Mutating an antibody Fv against a Sphingomonas DUF3489 protein

The target is a DUF3489 domain-containing protein from Sphingomonas: MTNPSTSTGTGKPTRKSKASKSPDASSRNGPADPKQPSKQDRLAAMLLRDDGATLDHMVESTGWLPHTVRAALTGLKKKGYGITSDKVDGLRTYRAVAPK

The starting Fv, numbered sequentially along each chain: VH: EVQLVESGPALVKPTQTLTLTCSFSGFSLSTSGIEVSWIRQPPGKALEWLALIYSTKKKDYITYSSSLKTRLTISKDTSKSQVVLTMTNMDPVDTATYYCARHGEDDESDIDFIDLWGRGTLVTVSS VL: QPVLTQPPSASGTPGQRVTISCSGSSSFTDDIYVSWYQQVPGTAPKLLIYGNNKRASGVPDRFSGSKSATSASLAISGLQSEDEADYYCAAEDTSPDAADVFGGGTKLTVL

All structures and effects here are computed predictions of the binding interface, not measurements.

After heavy D110L in CDR-H3, the predicted affinity is about the same. The aspartate forms a salt bridge with target K77 and a hydrogen bond with T74. Leucine can make neither, and in a shifted pose it rests against target R70, L73 and Y94. Nonpolar contact seems roughly to pay for the lost polar bonds. The starting design remains the parent.

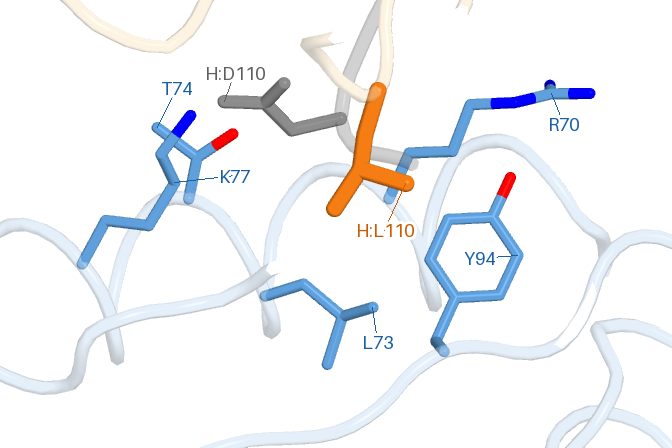
Heavy D110L near target R70, L73, T74, K77 and Y94, with the old side chain gray, the new one orange and the target blue. Only one of the repeated predictions is pictured each time, with dashes for its possible hydrogen bonds; the text follows the consensus of the predictions, so the two can differ.

The heavy G33K, D106V, D107R variant is predicted to lose a great deal of affinity. In the parent, heavy G33 in CDR-H1 grazes target D56, while heavy D106 and D107 make backbone hydrogen bonds with the target strand residues Y94 and S85. The variant cannot be placed reliably. Removing acids and adding bases may be unfavorable near target R92, but the mutations cannot be separated, and none is kept.

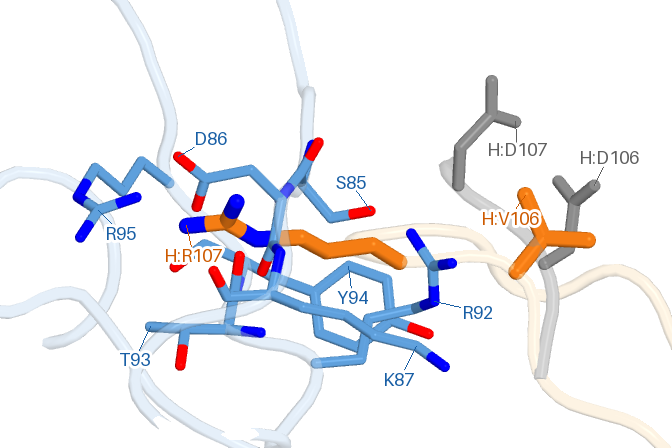
Heavy D106V and D107R, laid onto the parent's pose, near target S85, K87, R92 and Y94.

Carrying heavy I111F and light D31F, the binder is expected to roughly match the parent. Heavy 111 in CDR-H3 goes from brushing target R70 to a backbone hydrogen bond with it, while light 31 in CDR-L1 gives up its salt bridge to target K78. The binder moves, gaining hydrogen bonds to target D56 and losing one to Y94. Gains and losses appear to cancel, and the parent stays.

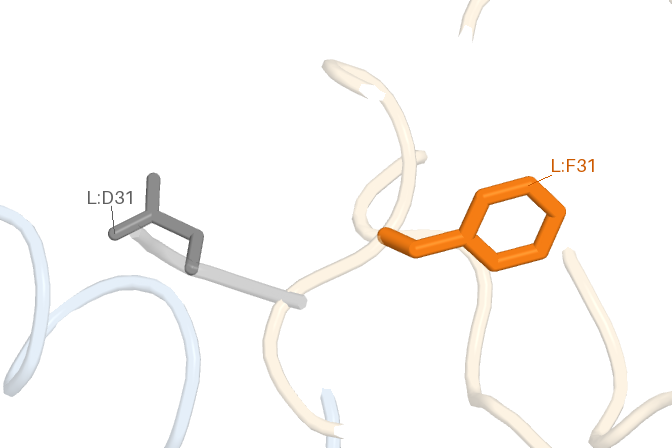
Light D31F, with the old binder laid onto the new pose and no target residue close enough to draw.

After heavy Y54E and light D93N, the computed affinity is lower. Heavy Y54 in CDR-H2 lies against target L55, D56, V59 and P66 and hydrogen bonds to the D56 backbone, whereas light D93 in CDR-L3 has no lasting contact. No dependable pose emerges. Glutamate would put a negative charge on a largely nonpolar patch beside an aspartate, making it the likelier cause. Both mutations are dropped.

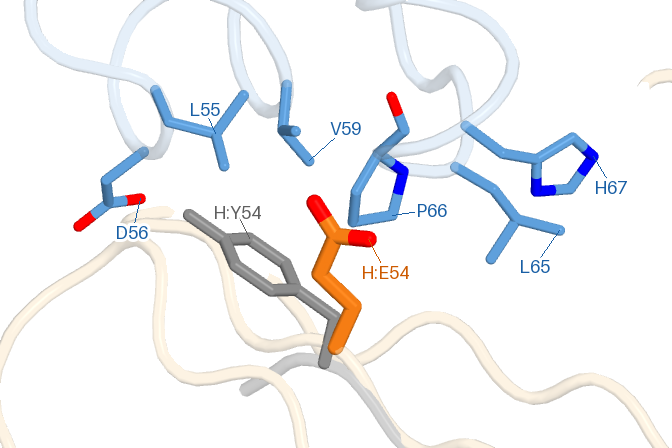
Heavy Y54E, laid onto the parent's pose, near target L55, D56, V59 and P66.

The heavy D107E, light E92F variant gains predicted affinity. Heavy 107 keeps its hydrogen bond with target S85 and adds one between the two backbones, the kind of bond an exposed strand edge can accept. Light 92 in CDR-L3 loses its hydrogen bond and steady contact with target H67, and the salt bridge to target K78 passes from light D31 to light D30. The added backbone bond may help, though neither mutation is tested alone. This variant becomes the parent.

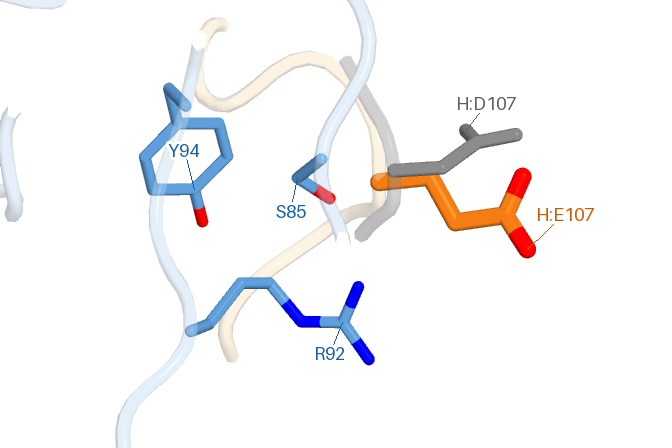
Heavy D107E near target S85, R92 and Y94.

With heavy S32A, heavy Y54N and light Y33Q, the binder is predicted to fall far short of the parent, and its placement is uncertain. In the parent, heavy S32 only skims target D56 and L91, and light Y33 only skims T74 and K77. The substantial contact at stake is again heavy Y54, and a small polar asparagine probably cannot cover target L55, V59 and P66 as the ring does. The parent is unchanged.

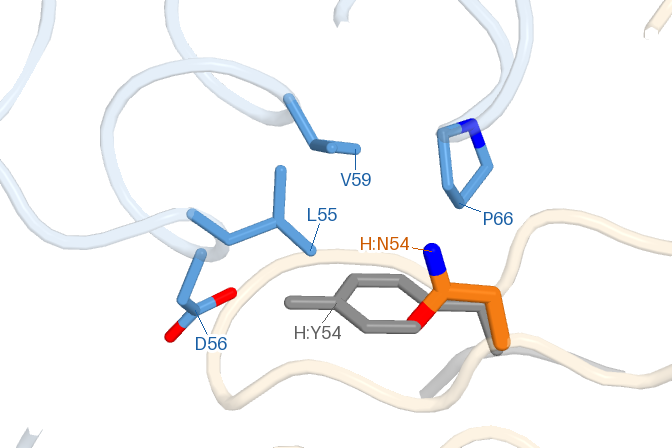
Heavy Y54N, laid onto the parent's pose, near target L55, D56, V59 and P66.

After heavy E105F, heavy E107L and light D93T, the modelled affinity is about level. In a shifted pose, heavy 105 in CDR-H3 leaves target R92 for R70, and heavy 107 loses its hydrogen bonds with target S85. Light 93 stays at the fringe of target H67. New contacts from heavy L52 to target L65 and from heavy D112 to target H67 may offset the weaker hold on the strands. Nothing is carried forward.

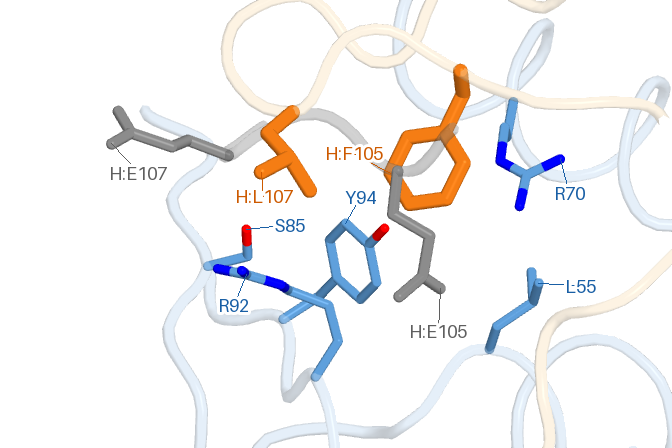
Heavy E105F and E107L near target R70, S85, R92 and Y94.

The heavy S109L, heavy D110L, light D30G variant is predicted to gain affinity. Serine at heavy 109 touches just target Y94, but leucine also reaches L55, R70 and L73, a greasy surface between the helices and a strand. Heavy L110 lies against target L73 and T74, without the aspartate's polar bonds, and light 30 lets go of target K78. As the pose adjusts, heavy E105 meets target L55 and hydrogen bonds to Y94, and heavy E108 meets target I83. Burying nonpolar surface plausibly outweighs the lost salt bridges. This is the new parent.

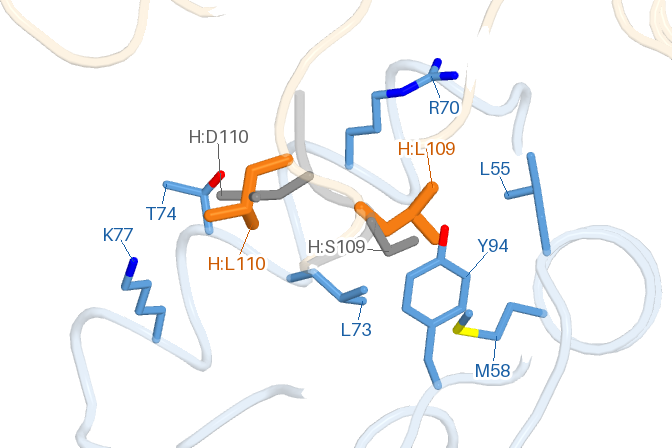
Heavy S109L and D110L near target L55, R70, L73, T74, K77 and Y94.

The binder bearing heavy E105D and E107D is expected to underperform the parent by a wide margin. Both acids keep their charge but lose a methylene. Heavy 105 trades target L55 and Y94 for a salt bridge with R92, while heavy 107 still bonds to target S85. Nearby, heavy E108 loses target K77 and I83, and heavy L109 loses target R70. The shorter side chains seem to reseat the loop at a cost the new salt bridge does not cover. The parent stays.

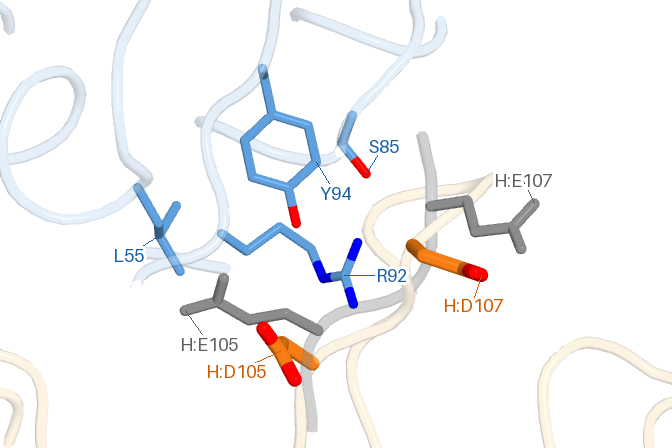
Heavy E105D and E107D near target L55, S85, R92 and Y94.

After heavy L109S and L110D, the predicted affinity is much lower. Aspartate recovers its bonds to target T74 and K77, but serine holds only L73 and Y94, and the loop's contacts with target L55 and I83 disappear. Because light G30 stays in place, this reversal shows that the leucine pair matters in this parent. Heavy D110L alone was neutral in the starting design, which points to heavy L109 or to the two acting together. Both leucines are retained.

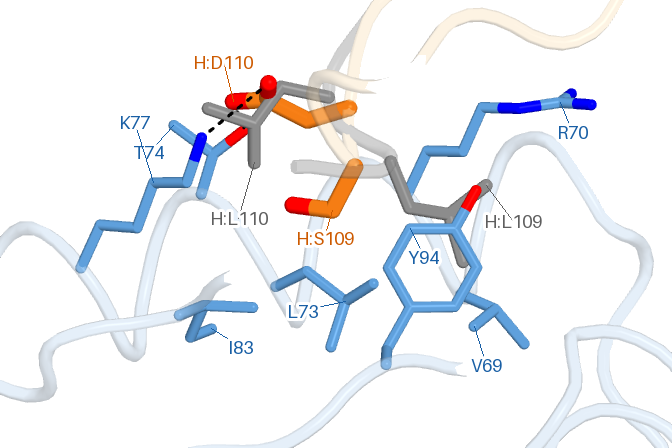
Heavy L109S and L110D near target R70, L73, T74, K77 and Y94.

The heavy Y54L, E108M variant loses much of its computed affinity and has no trustworthy pose. Leucine keeps heavy 54 nonpolar but lacks the flat ring that covers target L55, V59 and P66. Methionine cannot make the salt bridge from heavy 108 to target K77. Either loss could be responsible, although every variant lacking heavy Y54 has now fared poorly. Neither mutation is kept.

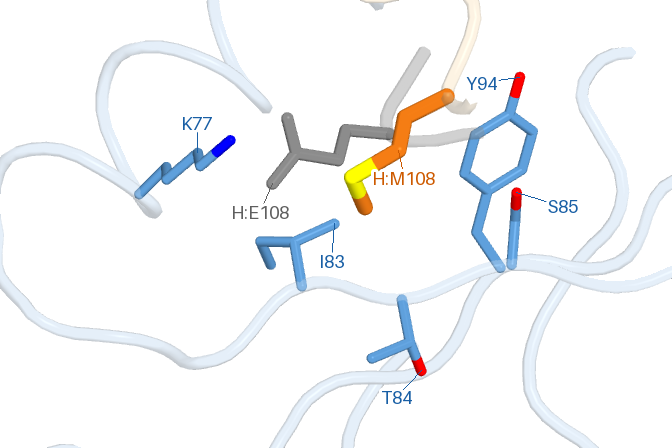
Heavy E108M near target K77, I83, S85 and Y94.

Carrying heavy S32G and L109F, the binder is predicted to bind far less well than the parent. Glycine removes a marginal contact with target D56 and L91. Phenylalanine spreads to target T74, K77 and I83 and makes a backbone hydrogen bond with R70, but leaves L55, and heavy E105 comes away from target L55 and Y94. The ring may be too bulky to seat the loop well, or glycine may loosen CDR-H1. The wider contact brings no net benefit, and the parent stands.

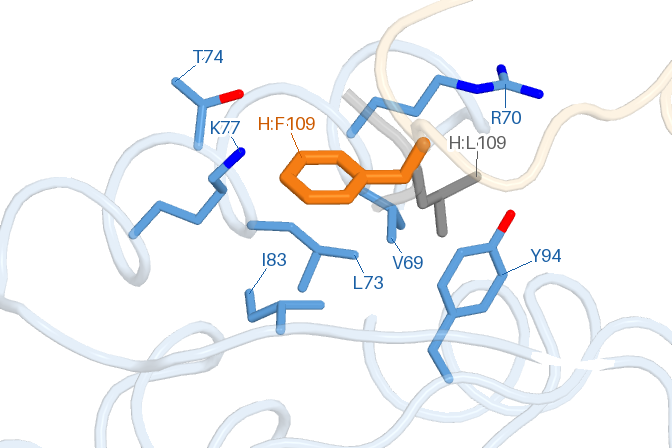
Heavy L109F near target R70, L73, T74, K77, I83 and Y94.

After heavy E105A, the predicted affinity is higher. The glutamate touches target L55 and hydrogen bonds to Y94, whereas alanine sits against target R70 in a different pose. The gain belongs to this single mutation, but that small contact hardly explains it. A short, uncharged side chain may let CDR-H3 settle in a better arrangement. This variant becomes the parent.

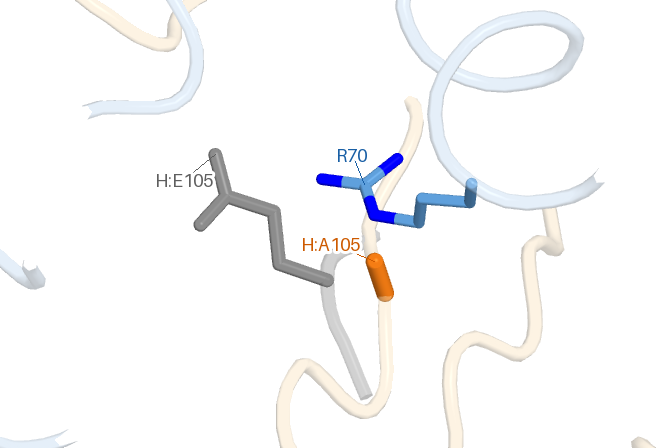
Heavy E105A near target R70, with the old binder laid onto the new pose.

The heavy K58S, light Y33H, light D100I variant gains modelled affinity. At heavy 58 in CDR-H2, lysine leans on target E60 without a salt bridge, while serine hydrogen bonds to it. Neither light position has a steady target contact before or after. The pose moves, and heavy E108 forms a salt bridge with target R92. These polar bonds may explain the gain, though indirect effects from the light chain remain possible. All three mutations enter the parent.

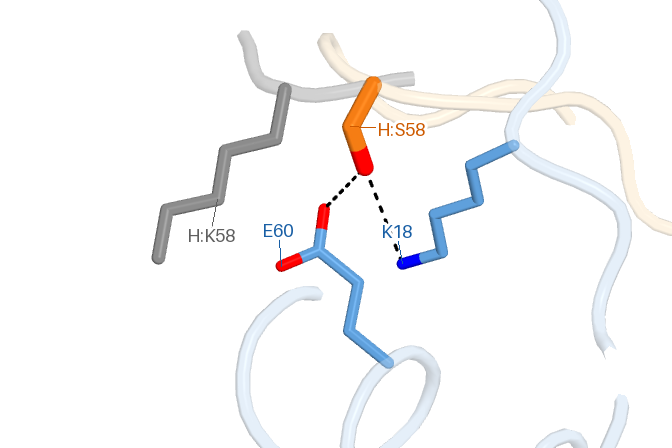
Heavy K58S near target K18 and E60.

With light T29S and I32T, the binder is expected to match the parent approximately. Neither CDR-L1 position engages the target with the old or the new side chain, which fits the lack of effect despite some movement of the pose. The mutations are not adopted.

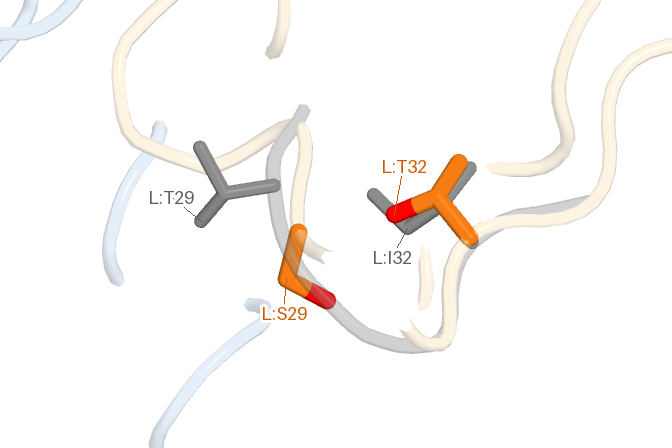
Light T29S and I32T, with the old binder laid onto the new pose and no target residue close enough to draw.

After heavy E35M, light A56P and light A98E, the computed affinity is essentially unchanged. Methionine at heavy 35 in CDR-H1 meets target P66 as glutamate does, so this contact seems not to need a charge. Light 56 in CDR-L2 stays off the target. Light 98 in CDR-L3 loses its backbone hydrogen bond with target H67 and light P96 leaves target W64, perhaps balanced by heavy Y61 reaching target L65. The parent stays.

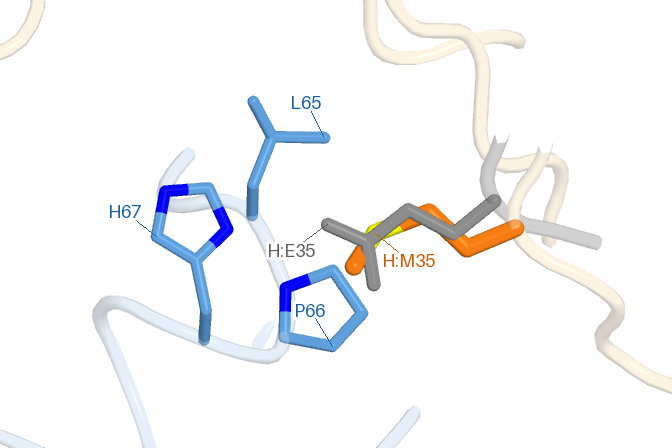
Heavy E35M near target L65, P66 and H67.

The heavy E35M, heavy H103Y, light S95D variant roughly keeps its predicted affinity. Heavy M35 again touches target P66, heavy 103 in CDR-H3 makes no steady contact either way, and light 95 loses a faint one with target H67 and T68. Heavy E108 gives up its salt bridge to target R92 while heavy E107 forms one with R70, apparently an even exchange. The parent is retained.

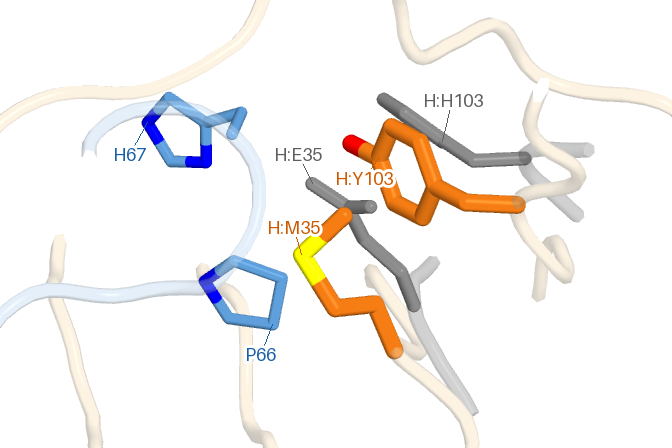
Heavy E35M and H103Y near target P66 and H67.

The best design overall carries heavy K58S, E105A, D107E, S109L and D110L with light D30G, Y33H, E92F and D100I. It is predicted to bind far better than the start, with a confidently modelled interface.

Its sequence is: VH: EVQLVESGPALVKPTQTLTLTCSFSGFSLSTSGIEVSWIRQPPGKALEWLALIYSTKSKDYITYSSSLKTRLTISKDTSKSQVVLTMTNMDPVDTATYYCARHGADEELLIDFIDLWGRGTLVTVSS VL: QPVLTQPPSASGTPGQRVTISCSGSSSFTGDIHVSWYQQVPGTAPKLLIYGNNKRASGVPDRFSGSKSATSASLAISGLQSEDEADYYCAAFDTSPDAAIVFGGGTKLTVL

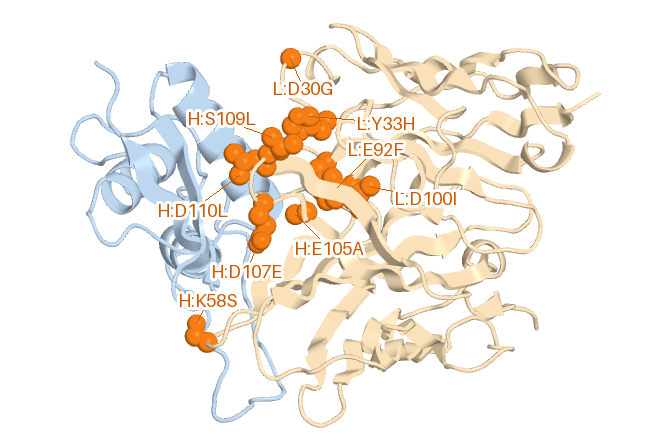
The final complex, with the target pale blue, the binder pale orange and the side chains that differ from the start as orange spheres.

The predictions favor a binder that grips the target's helices with CDR-H2 and reaches toward its strands with CDR-H3. They favor tyrosine at heavy 54 over target V59 and P66, with small hydroxyl side chains nearby: heavy S32 for target D56, and heavy T56 and S58 for target E60. Heavy L52, Y61 and T63 extend the cover to target G63 and L65.

In CDR-H3 they favor alanine at heavy 105 and leucines at heavy 109 and 110, although in the final pose it is L110 that lies against target R70 and L73, and L109 is no longer a main contact. Acids suit the surrounding basic residues, with heavy E107 and E108 at target R92, heavy D112 at target R70 and light D31 at target K78. CDR-L3 adds backbone hydrogen bonds to target H67 and contacts from light F92, T94 and P96 around target W64, H67, T68 and A71.

The predictions disfavor returning heavy 109 and 110 to serine and aspartate, or shortening the glutamates at heavy 105 and 107 together to aspartate. Replacing heavy Y54, putting phenylalanine at heavy 109 and adding positive charge at heavy 33 and 107 also look best avoided, though each was tried only alongside other mutations.